A phenylalanine on a helix, surrounded by acidic residues and lying near a strand, marks this site on an Imm70 family immunity protein from Pseudomonadota.

Target sequence: MTIALKQENVITEIGPGGILHSLCSTIAYRLESGKWGEKYPLIMNGLYQGMLGQKDAGLALAEMQAIKEGLSQLKLDQVIWDIENPLQLPPWGLNVGGDLKNIDSYYVTTSGRNLVNEIIDNLESLKEFGGTLEIISYDGRPPVL

Starting minibinder, 67 residues: SILLARRLFEYEFEDNGREREAYMLVDLRRTDDGLELYIPSVNIEGLPEDIFRYIERKLDFMIEKHQ

Folding the sequences together gives this model.
């Protein structure tokens, strides 16, 4: 299943949903002491499990920037594939392209962009332009994407 | 060149009583000549002018973040 970020009429492809689930599992396990959404509820409960409105954009952006800083201090062997199975490794391993240094750079979209940065960019767009930001199932529209 | 951003703009609108969909796939790349926009896929036939200007504002915002 392919997913994307949608800020109003603007779509940013992510890729397989497992990548985002792993990102959020790593946040919960490593940065929230295993307590999903305790520290970063707008990202973990709002965006990942629902949608965000413009009124939440500033606080969600602050949460995501703190998440980025925390992930930058984690080594690649601290990736959590699935919070329900913390010892399970990702099926694609650690080779996802680019120069990998820490978990901030580990998560890459299908187009090769840093996933954490794409979320931040989408939150900035939500703050500037309004509307909503949500995660959608993405079926490859238009076909050349 | 280095891909800096890829965004798909989609917009549903009414034209002559029928619903239509416009789209524009935009790549922002850094090249030896600076920042360049590429549009590998587009269908904006009939798109209202004010919506096109709104899309231009979002493109400018994206470019500014990557300068």
């Amino acid at each position: 299943m392919t997913i994307a970020l949608k800020q109003e009429n603007v779509i940013t492809e992510i890729g397989p949903g497992g990548i985002l689930h792993s990102l959020c599992s790593t946040i919960a396990y490593r940065l929230e002491s295993g307590k999903w959404g305790e520290k970063y509820p707008l990202i973990m409960n709002g965006l990942y499990q629902g949608m965000l409105g413009q009124k939440d954009a500033g606080l969600a952006l602050a949460e995501m920037q703190a998440i980025k800083e925390g992930l930058s201090q984690l080594k690649l062997d601290q990736v959590i594939w699935d919070i329900e199975n913390p010892l399970q490794l990702p099926p694609w391993g650690l080779n996802v392209g680019g120069d990998l240094k820490n978990i901030d750079s580990y998560y890459v979209t299908t187009s090769g962009r840093n996933l954490v940065n794409e979320i931040i960019d989408n939150l900035e767009s939500l703050k500037e332009f309004g509307g909503t930001l949500e995660i959608i199932s993405y079926d490859g529209r238009p076909p050349v994407l | 060149s280095i891909l800096l951003a890829r965004r798909l703009f989609e917009y549903e609108f009414e034209d002559n009583g029928r619903e239509r969909e416009a789209y524009m796939l935009v790549d922002l790349r850094r090249t030896d000549d600076g920042l360049e926009l590429y549009i590998p896929s587009v269908n904006i036939e009939g798109l209202p002018e004010d919506i096109f200007r709104y899309i231009e504002r979002k493109l400018d915002f994206m470019i500014e973040k990557h300068q």

Every structure and binding outcome here is computed, and none has been measured. The binder's first strand pairs with the target's strand at Ile11, while its helix lies against the target's Phe129. Each variant makes one or two swaps in the binder and is compared with the parent sequence, the best design up to that point.

## Asparagine at 9

What does F9N do in the binder's first strand? The predicted effect is strongly negative, and the swap is dropped. Phe9 rests against the target's Val10, whereas the variant cannot be placed reliably on the target. A small polar amide is probably a poor cover for that hydrophobic side chain.

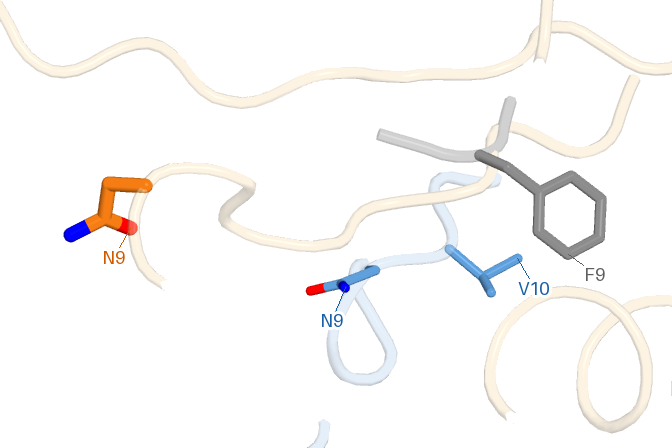
F9N, laid onto the parent's pose near target Asn9 and Val10, with the old side chain gray, the new one orange and target residues blue. Each close-up shows one of several predicted models, with close polar atoms joined by dashes; a bond that most other predictions lack is treated as absent in the text.

## Positions 8 and 54

How do L8F in the first strand and Y54I in the helix fare together? They are predicted to be harmless, but bring no gain and are not kept. Phe8 retains leucine's backbone pairing with target Ile11 and its packing there and on Pro142, exchanging Tyr138 for Arg141. Ile54 loses tyrosine's faint contact with target Phe129, and binder Glu10 gains a salt bridge to target Lys6. Small gains and losses may cancel.

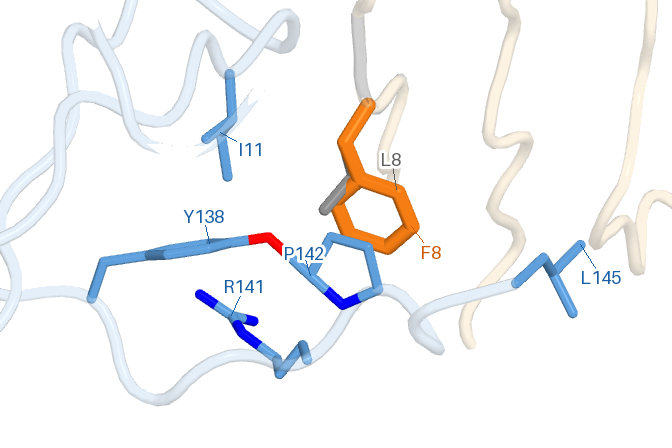
L8F beside target Ile11, Tyr138, Arg141 and Pro142.

## Valine at 10

What follows from E10V in the first strand? Predicted affinity increases, and this variant becomes the parent sequence. Valine keeps the backbone pairing with target Asn9 but loses glutamate's packing on Ile11, while binder Ser41 reaches target Pro143. The contacts offer no clear explanation, though valine's preference for strands may steady the paired backbone.

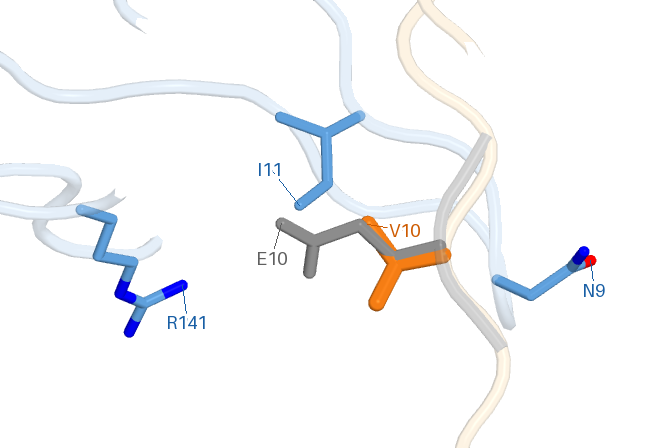
E10V near target Asn9, Ile11 and Arg141.

## Positions 3 and 58

What happens when L3Q in the first strand joins K58E in the helix? The pair is expected to reduce affinity and is discarded. Gln3 hydrogen-bonds to and packs against target Arg113, which Leu3 only grazes in this parent. Glu58 stays on target Phe129 but lacks lysine's hydrogen bond to Asn9 and contact with Val10. Another acid may be unwelcome near this acidic surface, but neither swap can be blamed individually.

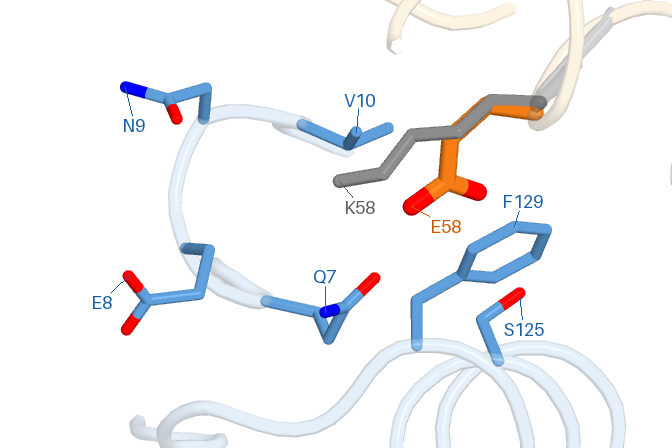
K58E near target Asn9, Val10 and Phe129.

## Isoleucine at 25

How does L25I, in the second strand, affect binding? It is predicted to be harmful, so leucine stays. Leu25 brushes the target's tail from Pro143 to Leu145. Ile25 sits against Pro142 instead, and binder Ser41 loses target Pro143. Branching closer to the backbone may alter how the tail settles.

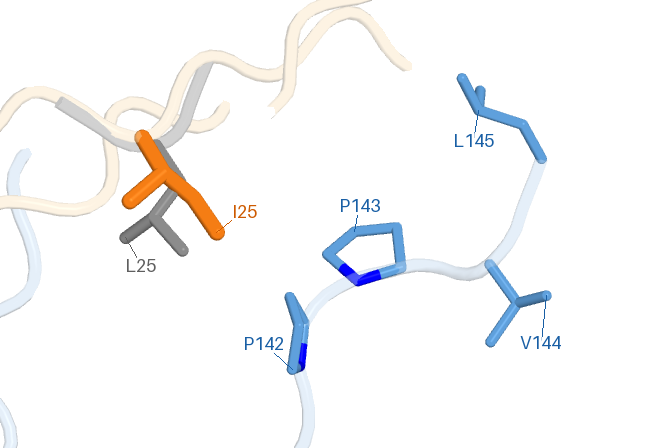
L25I beside target Pro142, Pro143, Val144 and Leu145.

## Phenylalanine at 3

What does L3F bring to the first strand? Predicted affinity decreases, and the parent sequence stands. Leu3 lightly touches target Ser111 and Arg113, while Phe3 packs on Arg113 and hydrogen-bonds to it through the backbone. These closer contacts leave the loss unexplained.

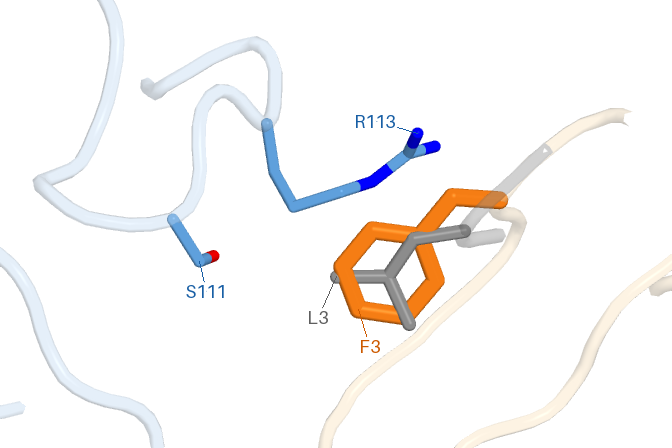
L3F near target Ser111 and Arg113.

## Histidine at 58

Does K58H in the helix make a difference? The predicted effect is neutral, and the swap is not adopted. Histidine preserves lysine's packing on target Val10 and Phe129 and hydrogen-bonds to Gln7 in place of Asn9. The binder's first strand gains contacts with target Asn9 and Pro142, while its Ser41 loses Pro143. Lysine's full positive charge appears dispensable.

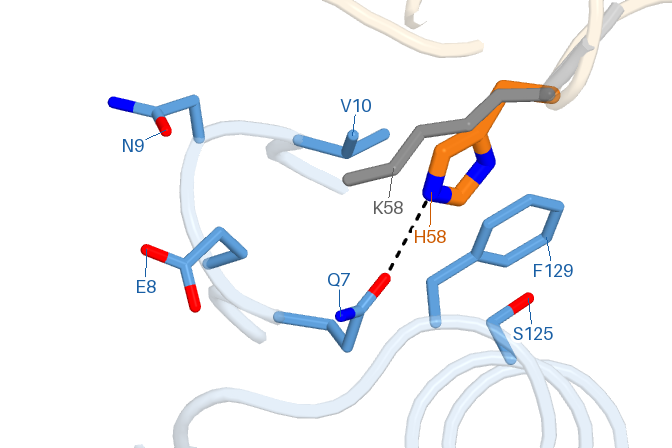
K58H among target Gln7, Asn9, Val10 and Phe129.

## Positions 21 and 58

What comes of pairing E21I in the second strand with K58N in the helix? Together they are expected to enhance affinity, and both enter the parent sequence. Glu21 has no lasting target contact, but Ile21 packs against Arg141, whose long aliphatic stem can suit a hydrophobic partner. Asn58 keeps target Phe129 while giving up Asn9 and Val10.

Elsewhere, binder Leu8 gains target Pro142 and Val144, binder Val10 adds a hydrogen bond to target Asn9, and binder Ser41 loses Pro143. Better packing along the tail is a plausible cause, although the credit belongs to the pair.

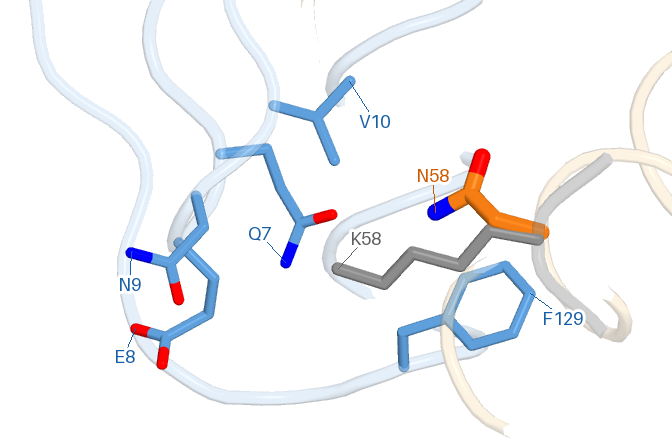
K58N near target Asn9, Val10 and Phe129.

## Lysine at 61

How does the helix respond to F61K? The predicted effect is negative, and Phe61 is retained. Its ring lies across target Glu124, Glu128 and Phe129, whereas lysine holds only Phe129, forming no salt bridge with the glutamates. Contacts along the target's tail also shift. Broad packing seems to matter more here than opposite charge.

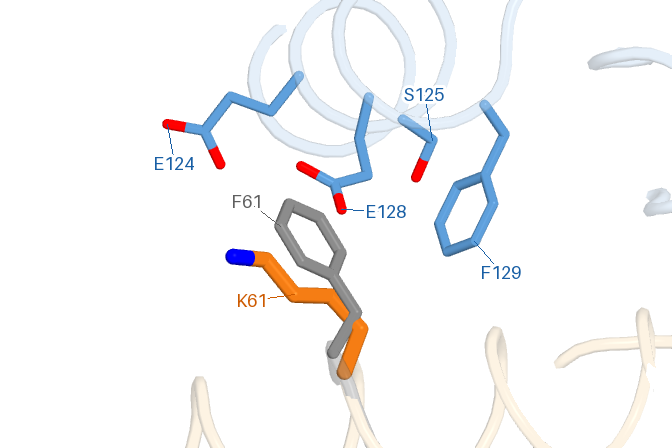
F61K facing target Glu124, Glu128 and Phe129.

## Arginine at 23

What is the result of Y23R in the second strand? Predicted affinity decreases sharply, so tyrosine remains. Tyr23 lies on target Pro142 and Val144, while arginine reaches only Pro143. Binder Leu8 also loses target Val144 and Leu145, and binder Val10 loses Pro142. The ring probably supports a hydrophobic cradle for the tail that a flexible, charged chain cannot maintain.

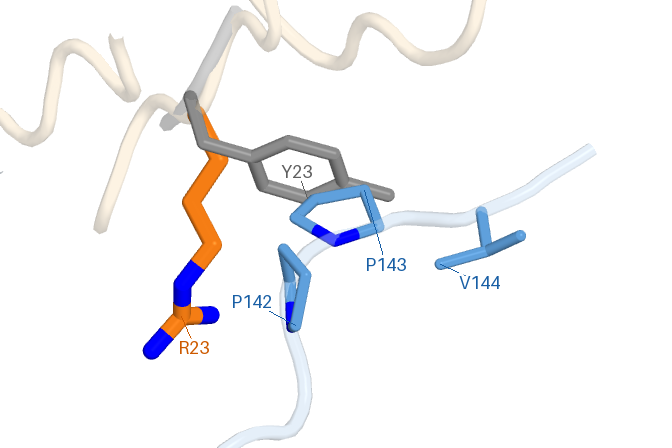
Y23R beside target Pro142, Pro143 and Val144.

## Glutamate at 10

What if V10E restores the first strand's original residue? This is predicted to be very harmful and is not carried forward. In this parent, binder Val10 hydrogen-bonds through its backbone to target Asn9 and packs on Ile11 and Pro142. With glutamate, no dependable binding arrangement emerges. The starting design accommodates Glu10, so its cost apparently depends on context, here the swaps at 21 and 58.

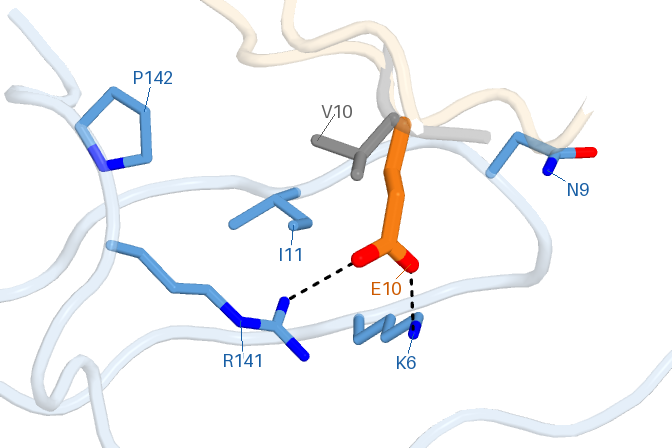
V10E near target Asn9, Ile11 and Pro142.

## Glutamate at 61

How does F61E fare in the helix? It is expected to reduce affinity greatly and is set aside. Phe61 covers target Glu124, Glu128 and Phe129, but the variant has no convincing position on the target. Losing the ring and placing an acid beside target acids probably combine poorer packing with repulsion.

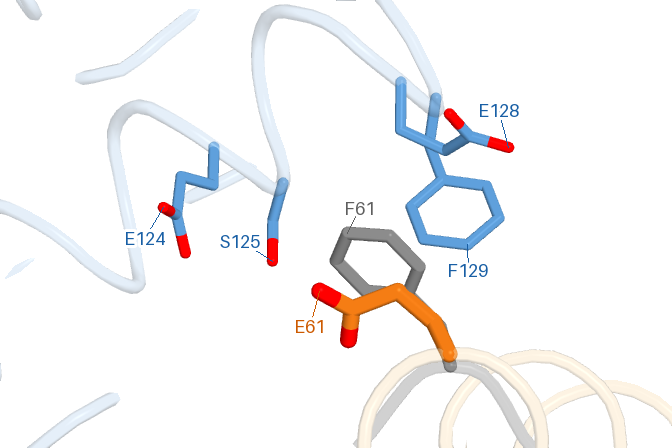
F61E facing target Glu124, Glu128 and Phe129.

## Positions 7 and 9

What do R7H and F9Y do together in the first strand? Their predicted effect is negative, and neither is kept. Arg7 packs on target Val10 and Thr12, hydrogen-bonds to Thr12, and forms salt bridges with Glu118 and Asp121. The shorter, mostly uncharged histidine retains only Val10, which Tyr9 touches just as Phe9 does. Binder Leu3 and Leu8 lose contacts too. The missing salt bridges are the likeliest cause, though the swaps are not tested separately.

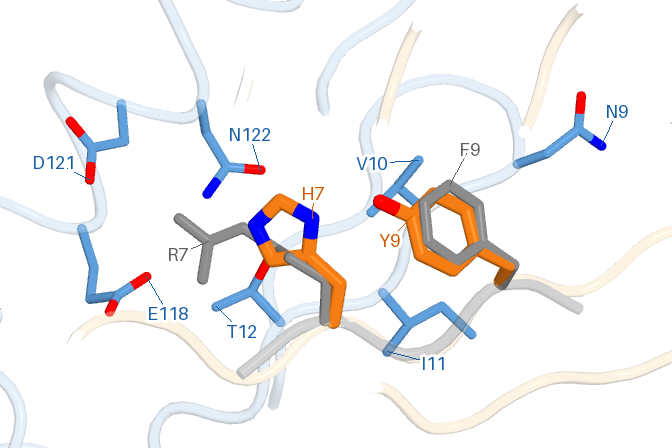
R7H and F9Y near target Val10, Thr12, Glu118 and Asp121.

## Positions 54 and 66

Do Y54L and H66R, both in the helix, alter binding? Predicted affinity is essentially unchanged, and the parent sequence carries on. Tyr54 now packs on target Val10 and Phe129, while leucine merely skims Phe129. Arg66 turns histidine's slight contact with target Asp121 into a salt bridge, and packing on the tail rearranges. The new charge pair may offset the lost ring.

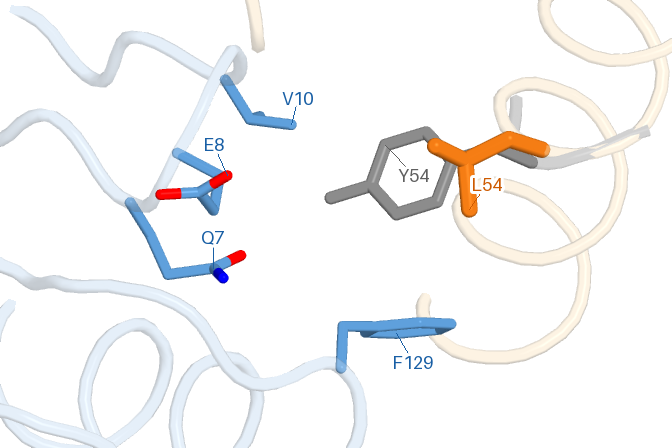
Y54L near target Val10 and Phe129.

## Valine at 61

What does F61V do in the helix? The swap is predicted to be harmful and is rejected. Like lysine, valine touches target Phe129 but misses Glu124 and Glu128, and the binder's first strand loses some contact with the tail. Hydrophobicity alone seems insufficient without the ring's reach.

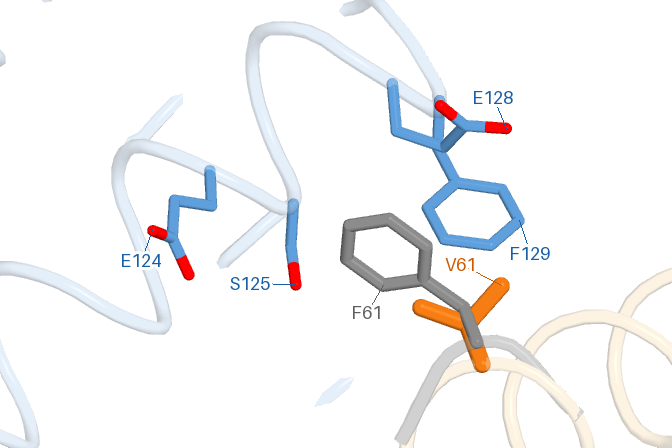
F61V facing target Glu124, Glu128 and Phe129.

## Phenylalanine at 54

How does Y54F affect the helix's interface? It is predicted to be harmless, with no advantage, so tyrosine stays. Both rings pack on target Val10 and Phe129, suggesting that the hydroxyl contributes little.

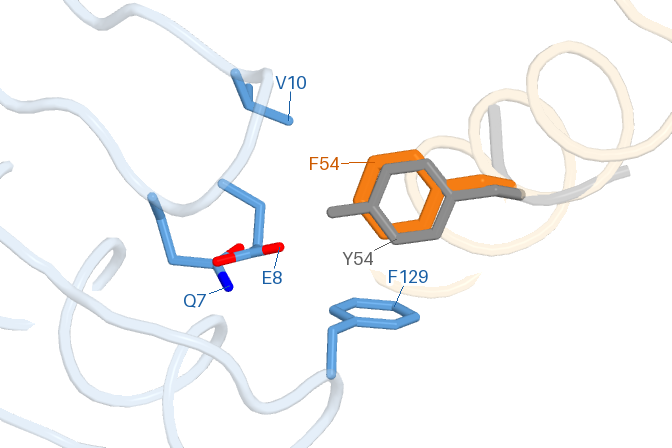
Y54F beside target Val10 and Phe129.

## What the target wants

The best design overall carries E10V, E21I and K58N, and its predicted affinity exceeds that of the starting design.

Final sequence: SILLARRLFVYEFEDNGRERIAYMLVDLRRTDDGLELYIPSVNIEGLPEDIFRYIERNLDFMIEKHQ

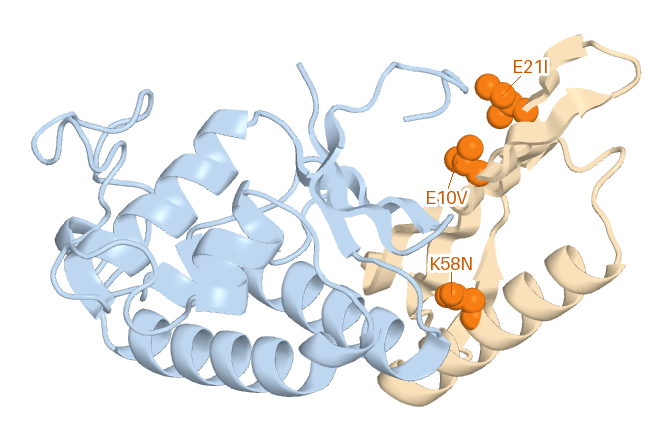
The final complex, with the target pale blue, the binder pale orange and side chains that differ from the start as orange spheres.

The predictions favor a binder strand paired with target Asn9 and Ile11. Along it, they favor valine over glutamate at binder position 10, phenylalanine at 9 to cover target Val10, and probably arginine at 7 to reach target Glu118 and Asp121. For the target's tail, they favor a hydrophobic surface formed by binder Leu8, Tyr23 and Ile21, the last supported only together with Asn58.

On the binder's helix, the predictions favor a broad ring at 61 spanning target Glu124, Glu128 and Phe129. Binder Lys65 pairs with target Asp121 and Glu124 but is never varied, while 54 and 58 accept some variation.

The swaps to avoid most are asparagine at 9, arginine at 23, and glutamate at 10 or 61. Lysine or valine at 61, isoleucine at 25 and phenylalanine at 3 carry smaller predicted costs, the last showing that closer contact need not mean a better design.